# Fitting a minibinder to an exonuclease surface

The chemical problem at this site was one of mixed company. Exposed aromatic side chains lay close to acidic ones, so a binder had to cover greasy surface while accommodating charges that prefer water. The target was an exonuclease from Saccharophagus degradans, and the binder was a helical miniprotein of 69 residues.

The target sequence: MERLVTNYFCPTVLDFEASGFASDSYPIEVGVVTYEGERYCSLIEPQTHWHHWDKSAEQLHGISRVQLHNAGRSVRSVCEQLNDLLAGHQVYSDAWVWDQRWLITLYDAARMQPSYTFSPIESIVTEQQLQKWDKEKQHVFKSVGGARHRASTDAYVIQQTYLNTRSDGVLVSAAPTLVPRVGAGRA

The starting binder: MTIRMIFRQLIKILKYIDDNKKEFKESLEFVKEFLKDNGLMSDGDNLDDLFKEYLSDEDYEFIIERLER

Backbone model:
């Protein structure tokens, strides 16, 4: 008797909030949810030479410059914590064109290198998932509530959107997630 | 990353920004720079032609409407 068995894949997701969307913008908050459901979130203390600030972006993310200076962790501390959490994993993002630049900006300021791979989530989603993506993401976002857009909440929303839009490959086993393959299919 | 995937991400960002004309234009310049840096757009190309080729009519109209306001 054969069952249809698929490997459920659960992506590790990273998301940033930033000073804005210009080419000289910089990350101000990082959030992660791992494939096992572990969360990390940190404000990032700006470098003295990071000057970009868009007031309308502040309205969207809800983070003030005072808050960043008071509660932000140093770029080195954030990168060390990310590297410890994510070592050897494949990490995905929903806005990778921007998030890649912000990741580079962060790690350059820390004078470190990521311990993980960082890829667009499009590398693991199907066209059918993309067609459902925006509606499902909005649905998940509404279900989590909250007043301020935390980067780790956004990462969680992206992860749940992936899980809720993939094809029904029926697994009758207990494990809801699988460990991502290290090094496979890097962008 | 294909042009289609890059434009999907651009449209998401632009819809998130919505009516902030400054950020809208900055995001377009960001993507234009990204396309050139990755050899997907040359100096002789223009972004509007790529939009017409790769975006749905609805998404193209969304961009044009925001730029003209």
């Amino acid at each position: 008797m054969e069952r249809l068995v698929t490997n459920y894949f659960c992506p590790t997701v990273l998301d940033f909030e930033a000073s804005g969307f210009a080419s000289d913008s910089y990350p101000i908050e990082v959030g992660v949810v791992t494939y096992e459901g572990e969360r990390y979130c940190s404000l990032i203390e700006p470098q003295t030479h990071w000057h970009h600030w868009d007031k309308s972006a502040e309205q969207l993310h809800g983070i003030s410059r005072v808050q960043l200076h008071n509660a932000g962790r140093s770029v080195r501390s954030v990168c060390e914590q990310l590297n410890d959490l994510l070592a050897g994993h494949q990490v995905y993002s929903d806005a990778w064109v921007w998030d890649q630049r912000w990741l580079i900006t962060l790690y350059d300021a820390a004078r470190m290198q990521p311990s993980y791979t960082f890829s667009p989530i499009e590398s693991i989603v199907t066209e059918q998932q993309l067609q459902k993506w925006d509606k499902e993401k909005q649905h998940v976002f509404k279900s989590v509530g909250g007043a301020r857009h935390r980067a780790s909440t956004d990462a969680y929303v992206i992860q749940q959107t992936y899980l809720n839009t993939r094809s029904d490959g029926v697994l009758v086993s207990a494990a809801p997630t699988l460990v991502p393959r290290v090094g496979a299919g890097r962008a | 990353m294909t042009i289609r995937m890059i434009f999907r991400q651009l449209i998401k960002i632009l819809k998130y920004i919505d009516d902030n004309k400054k950020e809208f234009k900055e995001s377009l310049e960001f993507v234009k720079e990204f396309l050139k840096d990755n050899g997907l757009m040359s100096d002789g190309d223009n972004l509007d032609d790529l939009f017409k080729e790769y975006l749905s009519d609805e998404d193209y109209e969304f961009i044009i409407e925001r730029l003209e306001r």

Everything I say about binding was inferred from predicted structures, and neither structures nor outcomes were measured.

At the outset, the binder's first two helices lay across the target's Phe21, Val97 and Trp98. To one side were the target's Asp54 and Ser56, and to the other its Asp94 and Glu122. Every swap was made in the binder, and each mutant was compared with the working design, meaning the best one up to that point.

## The aromatic patch and its border

We began with Ile13Val, whose predicted affinity was similar to that of the starting design. Isoleucine, in the first helix, rested against the target's Phe21 and Trp98, and valine still reached both rings. The extra carbon apparently mattered little, and the working design kept Ile13.

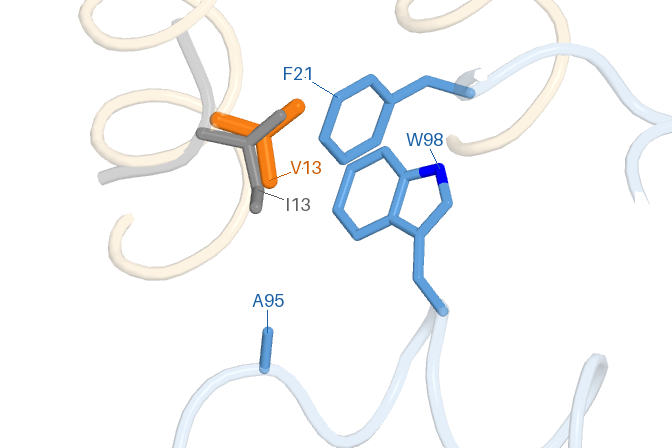
Ile13Val beside the target's Phe21, Ala95 and Trp98, with the old side chain in gray, the new one in orange and target residues in blue. Each close-up shows one of several predicted models, with close polar atoms joined by dashes; the description keeps to bonds found in a majority of the models.

Next we looked at Glu23Leu, and the prediction was enhanced binding. This second-helix glutamate had hydrogen-bonded to the backbone of the target's Phe21, but it also held a negative charge near the target's Asp54. Leucine gave up the bond and settled against the target's Phe21, Asp54, Ser56 and Ala57. I infer that relieving the repulsion and adding nonpolar contact outweighed the loss, although distant salt bridges also rearranged. Leu23 joined the working design.

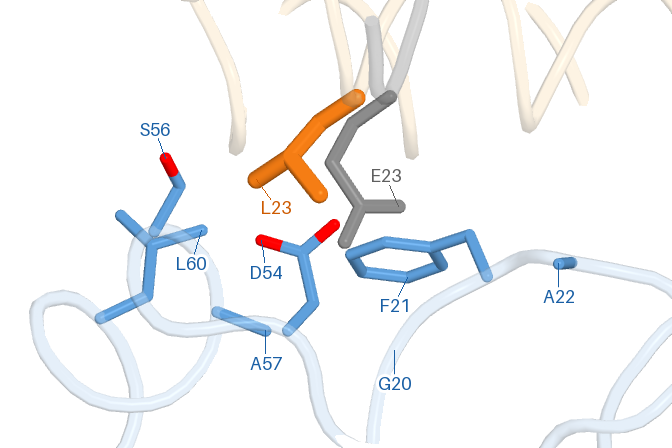
Glu23Leu among the target's Phe21, Asp54, Ser56 and Ala57.

All told, the Ser27Tyr mutant was predicted to bind far more weakly. Serine, a turn further along that helix, only grazed the target's Phe21 and Trp98. With tyrosine the binder could not be placed reliably, so there were no new contacts to read. A large ring may simply not have fitted there. Ser27 stayed.

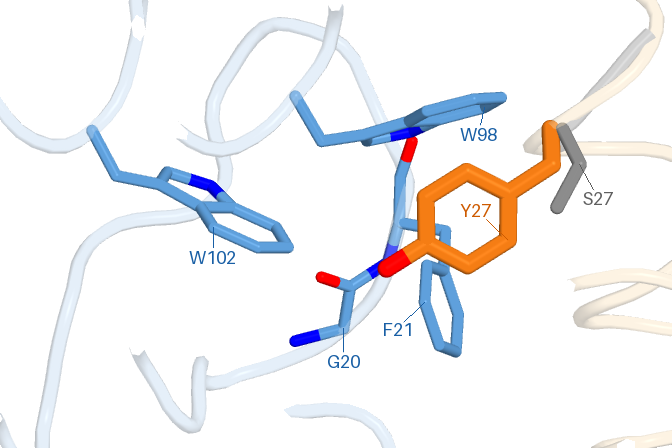
Ser27Tyr overlaid on the earlier design's pose, near the target's Phe21 and Trp98.

The mutant combining Met1Glu, Arg8Leu and Glu26Tyr performed far worse than the working design in the prediction. Met1 had leaned on the target's Trp96 and Pro120, Arg8 had paired with the target's Glu127, and Glu26 had hydrogen-bonded to the backbone of the target's Phe21. No dependable arrangement emerged, and with all of these changed together, I could not single out a cause. None was kept.

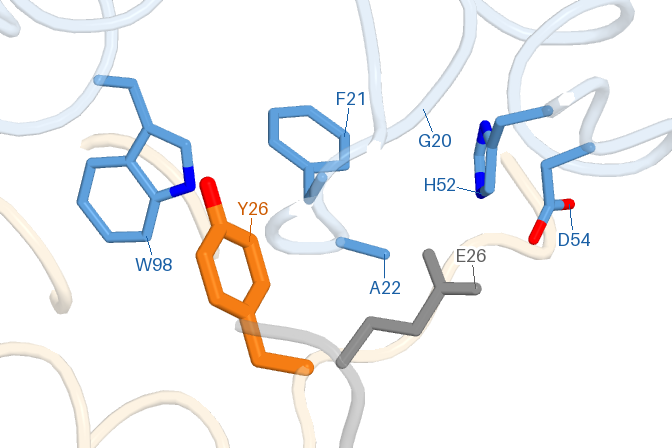
Glu26Tyr overlaid on the earlier design's pose, near the target's Phe21, Ala22 and Asp54.

## Along the first helix and into the loop

Against the working design, Arg8Asn likely lost on predicted binding. Arginine had offered a positive charge to the target's Glu127 and a long stalk to its Leu130. The short, neutral asparagine only skimmed the target's Glu122 and Leu130, and the binder's Leu23 slipped from the target's Ala57. This position seemed to need reach, charge or both, and Arg8 remained.

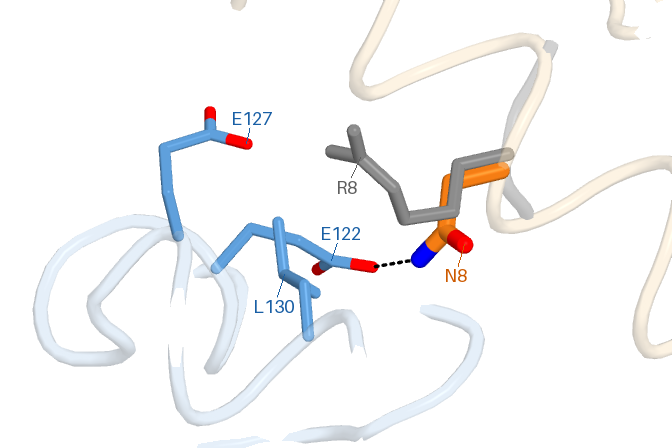
Arg8Asn with the target's Glu122, Glu127 and Leu130.

Had Ile17Leu been adopted, the target would have been held more weakly, according to the model. Both isomers touched the target's Phe21, so the local contacts did not explain the result. Elsewhere, the binder's Leu23 lost that ring and its Lys12 drew back from close contact with the target's Asp94. Perhaps the different branching nudged the helices. We stayed with Ile17.

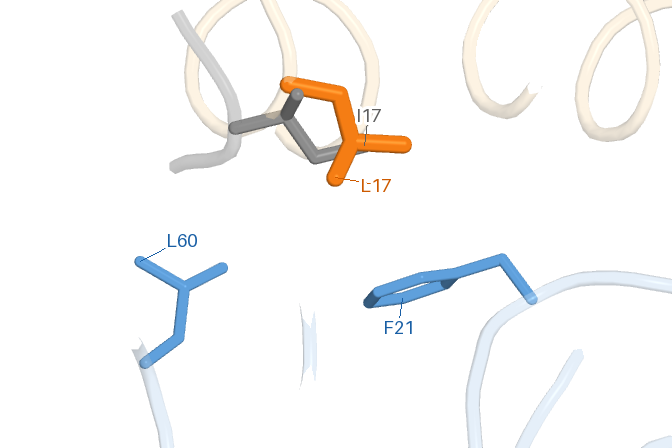
Ile17Leu next to the target's Phe21 and Leu60.

For Asn20Val, the computed affinity was lower than the working design's. Asparagine, in the loop after the first helix, hydrogen-bonded to the target's Ser56. Valine has no polar side-chain group and hardly reached that serine. The lost bond was the likeliest explanation, and Asn20 was retained.

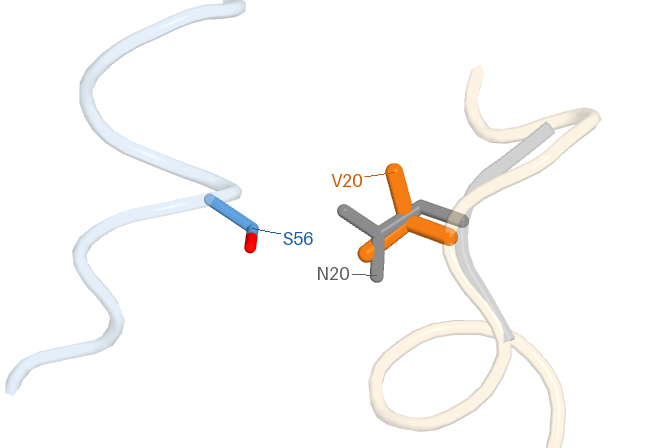
Asn20Val opposite the target's Ser56.

## The face of the second helix

We then looked at Arg8Trp, Leu23Lys and Ser27Met together, and the predicted call was sharply reduced binding. Trp8 traded a salt bridge for contact with the target's Glu122, Leu130 and Trp133. Lys23 replaced leucine's nonpolar contacts with a salt bridge to the target's Asp54 and a hydrogen bond to its Ser56, while Met27 pressed against the target's Phe21 and Trp98.

Those contacts sounded attractive, but the binder's Leu10 and Tyr16 came away from the same aromatic pair. Local gains may have cost the overall fit, though no swap could be blamed individually. The mutant was dropped.

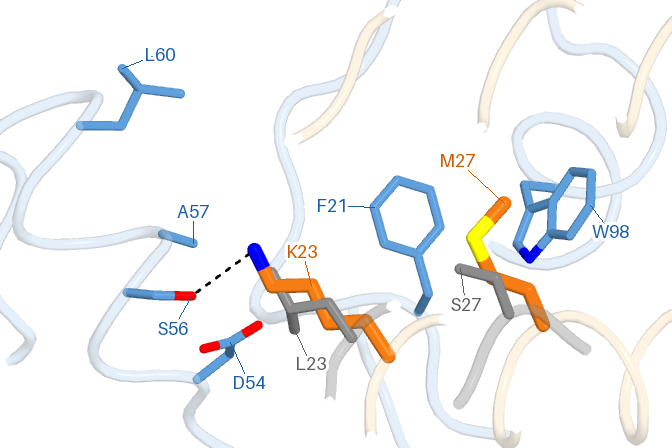
Leu23Lys and Ser27Met with the target's Phe21, Asp54, Ser56 and Trp98.

Taken together, Met1Trp, Glu26Val and Phe30Gln gave a mutant expected to bind much more weakly. Phe30 had spread across the target's Ala22, Ser23, Val97, Trp98 and Arg101, a surface that polar glutamine would probably cover poorly. However, Met1 and Glu26 had target contacts too, and the model found no convincing placement, so that remained a guess. The working design was unchanged.

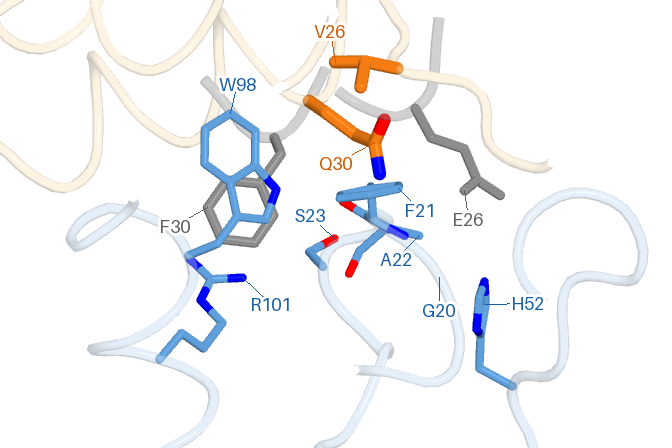
Phe30Gln and Glu26Val overlaid on the earlier design's pose, near the target's Phe21, Ala22, Trp98 and Arg101.

Against the target, the mutant with Ile13Leu, Glu26Pro and Asp37Leu was modelled as far worse than the working design. Ile13 had sat on the aromatic pair, Glu26 had bonded to the target's backbone, and Asp37 had just brushed the target's Arg101. The mutant's position was too uncertain to interpret. Proline inside a helix removes a backbone hydrogen bond, making it a suspect, but it was not tested alone. All three were discarded.

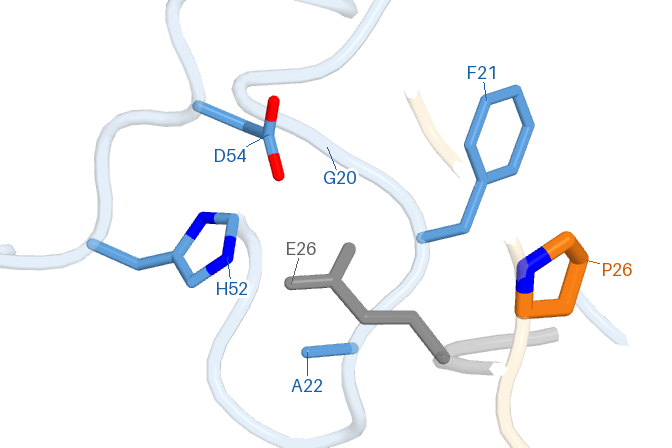
Glu26Pro overlaid on the earlier design's pose, beside the target's Phe21, Ala22 and Asp54.

Ser27Asp likely lost on binding, by a wide predicted margin, and was not kept. Where serine had lightly met the target's Phe21 and Trp98, aspartate left no trustworthy complex. Burying a charge beside those rings would be costly. Together with the tyrosine result, this suggested a tight spot suited to a small, neutral residue.

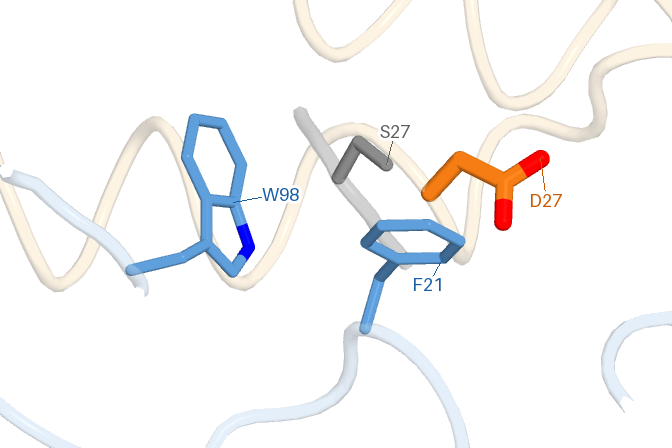
Ser27Asp overlaid on the earlier design's pose, by the target's Phe21 and Trp98.

With Glu26Asp adopted, the target was expected to be held more tightly. The shorter acid still touched the target's Ala22 and still lay near its Asp54, but gave up the contact and backbone hydrogen bond with its Phe21. The binder's Arg8 also lost its bridge to the target's Glu127. The contacts did not account for this gain. Asp26 entered the working design.

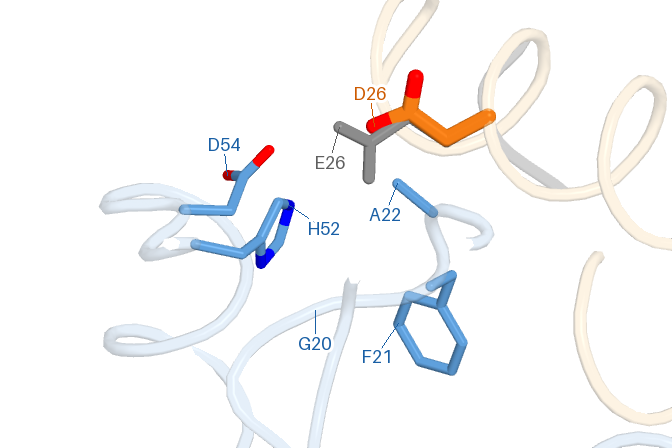
Glu26Asp with the target's Phe21, Ala22 and Asp54.

For Val31Trp, predicted affinity fell below that of the updated working design. Both side chains touched the target's Trp98. With tryptophan, though, the binder's Ile6 left the target's Val97, Leu10 left the target's Trp98, and Tyr16 lost a hydrogen bond to the backbone of the target's Leu60. I read this as extra bulk prying the first helix away. Val31 stayed.

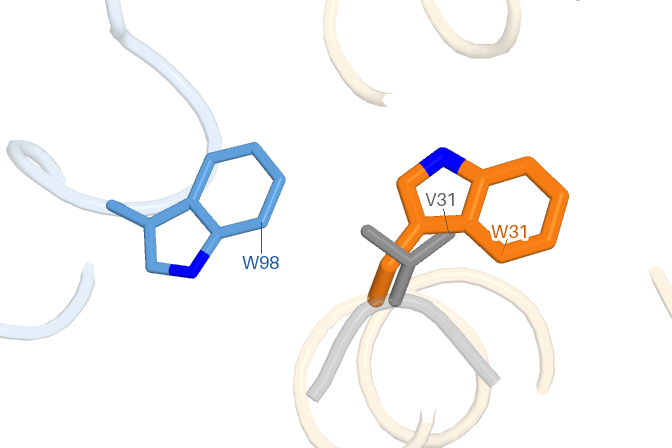
Val31Trp against the target's Trp98.

## The first helix and the charged rim

We looked at Ile13Tyr, Lys22Arg and Phe34His in one mutant, and the prediction was greatly reduced binding. Tyr13 kept the aromatic pair and added the target's Ala95. Arg22 preserved the salt bridge to the target's Asp54, and His34 still met the target's Trp96 and Val97. Meanwhile the binder's Tyr16 lost its backbone bond to the target, and Lys12 approached the target's like-charged Lys137. More polar rings on greasy surface might have hurt, but the swaps could not be separated, and none was carried forward.

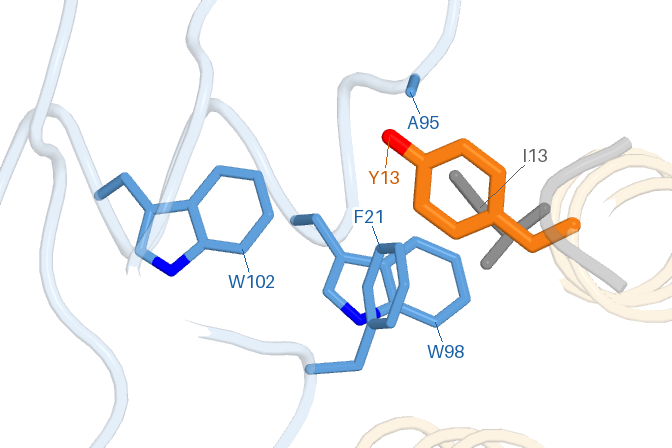
Ile13Tyr among the target's Phe21, Ala95 and Trp98.

All told, the mutant carrying Gln9Gly, Lys12Glu and Lys22Phe bound far more weakly in the model. Gln9 had hydrogen-bonded to the target's Glu122 and to the backbone of its Trp96 and Val97, and glycine made none of those bonds. Glu12 exchanged salt bridges with the target's Asp94 and Glu122 for an unfavorable approach to its Asp134. Phe22 gained contact around the target's Phe21 and Leu60 but surrendered the bridge to its Asp54. The combined polar losses plausibly dominated, and we set the mutant aside.

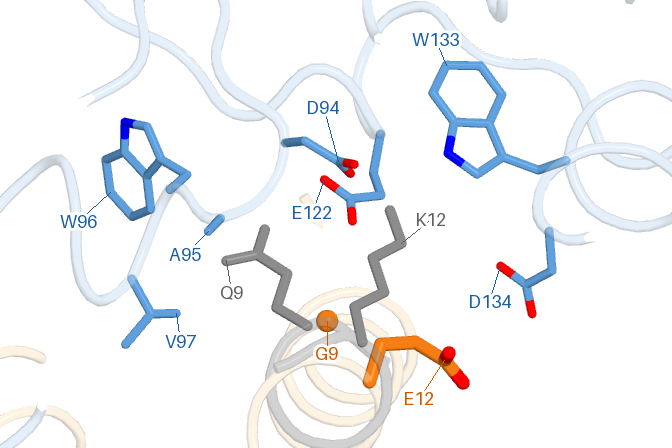
Gln9Gly and Lys12Glu facing the target's Asp94, Trp96, Val97, Glu122 and Asp134.

The Lys12Arg mutant performed on par with the working design in the prediction. Lysine had bridged to the target's Asp94 and Glu122. Arginine bridged to the target's Glu122 and Asp134 and hydrogen-bonded to the backbone of its Asp94. One set of partners apparently served as well as the other, so Lys12 remained.

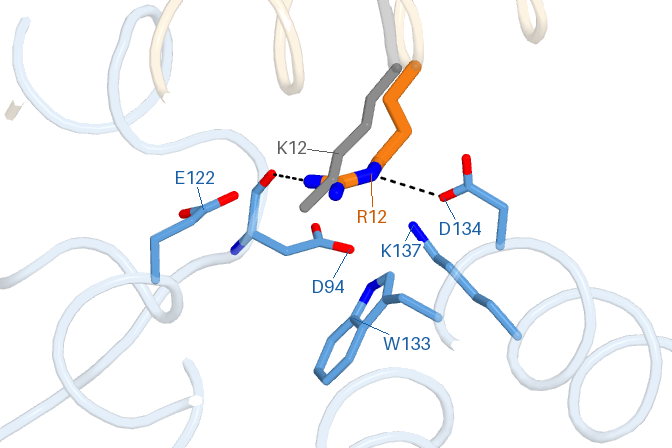
Lys12Arg among the target's Asp94, Glu122 and Asp134.

Against the working design, Lys12Gly with Val31Ala and Glu61Gln likely won on predicted binding. Gly12 had no lasting target contact, but the binder's Arg8 now engaged the target's Asp94, and its Lys15 paired with the target's Asp134. Ala31 still touched the target's Trp98, while position 61, in the fourth helix, made no consistent contact before or after. Neighboring cations may have covered for the missing lysine, but no swap could claim the credit alone. All three were kept.

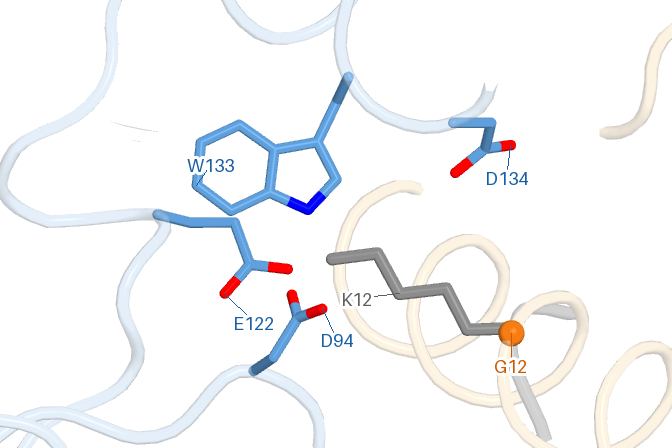
Lys12Gly near the target's Asp94, Glu122 and Asp134.

## The assembled interface

That mutant was the best overall, carrying Lys12Gly, Glu23Leu, Glu26Asp, Val31Ala and Glu61Gln. It was predicted to bind far better than the starting design, with a confidently modelled interface.

The final binder: MTIRMIFRQLIGILKYIDDNKKLFKDSLEFAKEFLKDNGLMSDGDNLDDLFKEYLSDEDYQFIIERLER

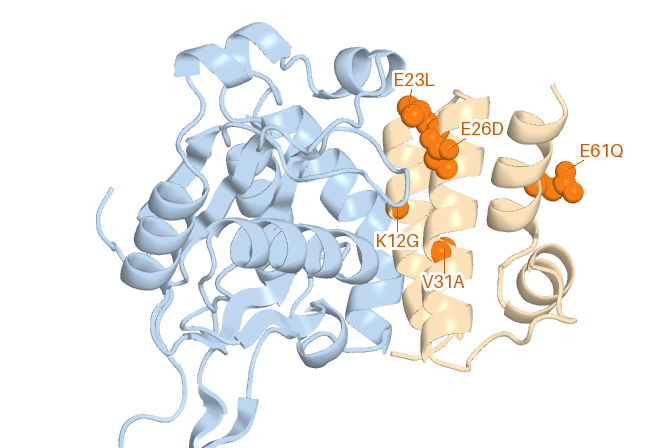
The whole final complex, with the target in pale blue, the binder in pale orange and side chains that differ from the start as orange spheres.

## What this target wants

The predictions favored closely fitted nonpolar cover for the target's Phe21, Val97 and Trp98, supplied by the binder's Ile6, Leu10, Ile13, Ile17, Phe30 and Phe34. Binder position 13 tolerated valine, whereas 17 preferred isoleucine to leucine. At 23, leucine was favored over an acid facing the target's Asp54. At 26, aspartate beat glutamate for reasons that stayed unclear.

Around that center, the favored designs kept the binder's Asn20 bonded to the target's Ser56, Lys22 paired with its Asp54, and Gln9 bonded to its backbone, although the latter two were never changed alone. The acidic rim formed by the target's Asp94, Glu122 and Asp134 suited long, positive side chains, notably the binder's Arg8, with no cation required at position 12 in the final design.

Finally, the predictions favored a small, neutral residue at binder position 27 and a compact one at 31. They argued against bulk at either place, against an acid at 27, and against adding contacts that pull the helices off the aromatic patch.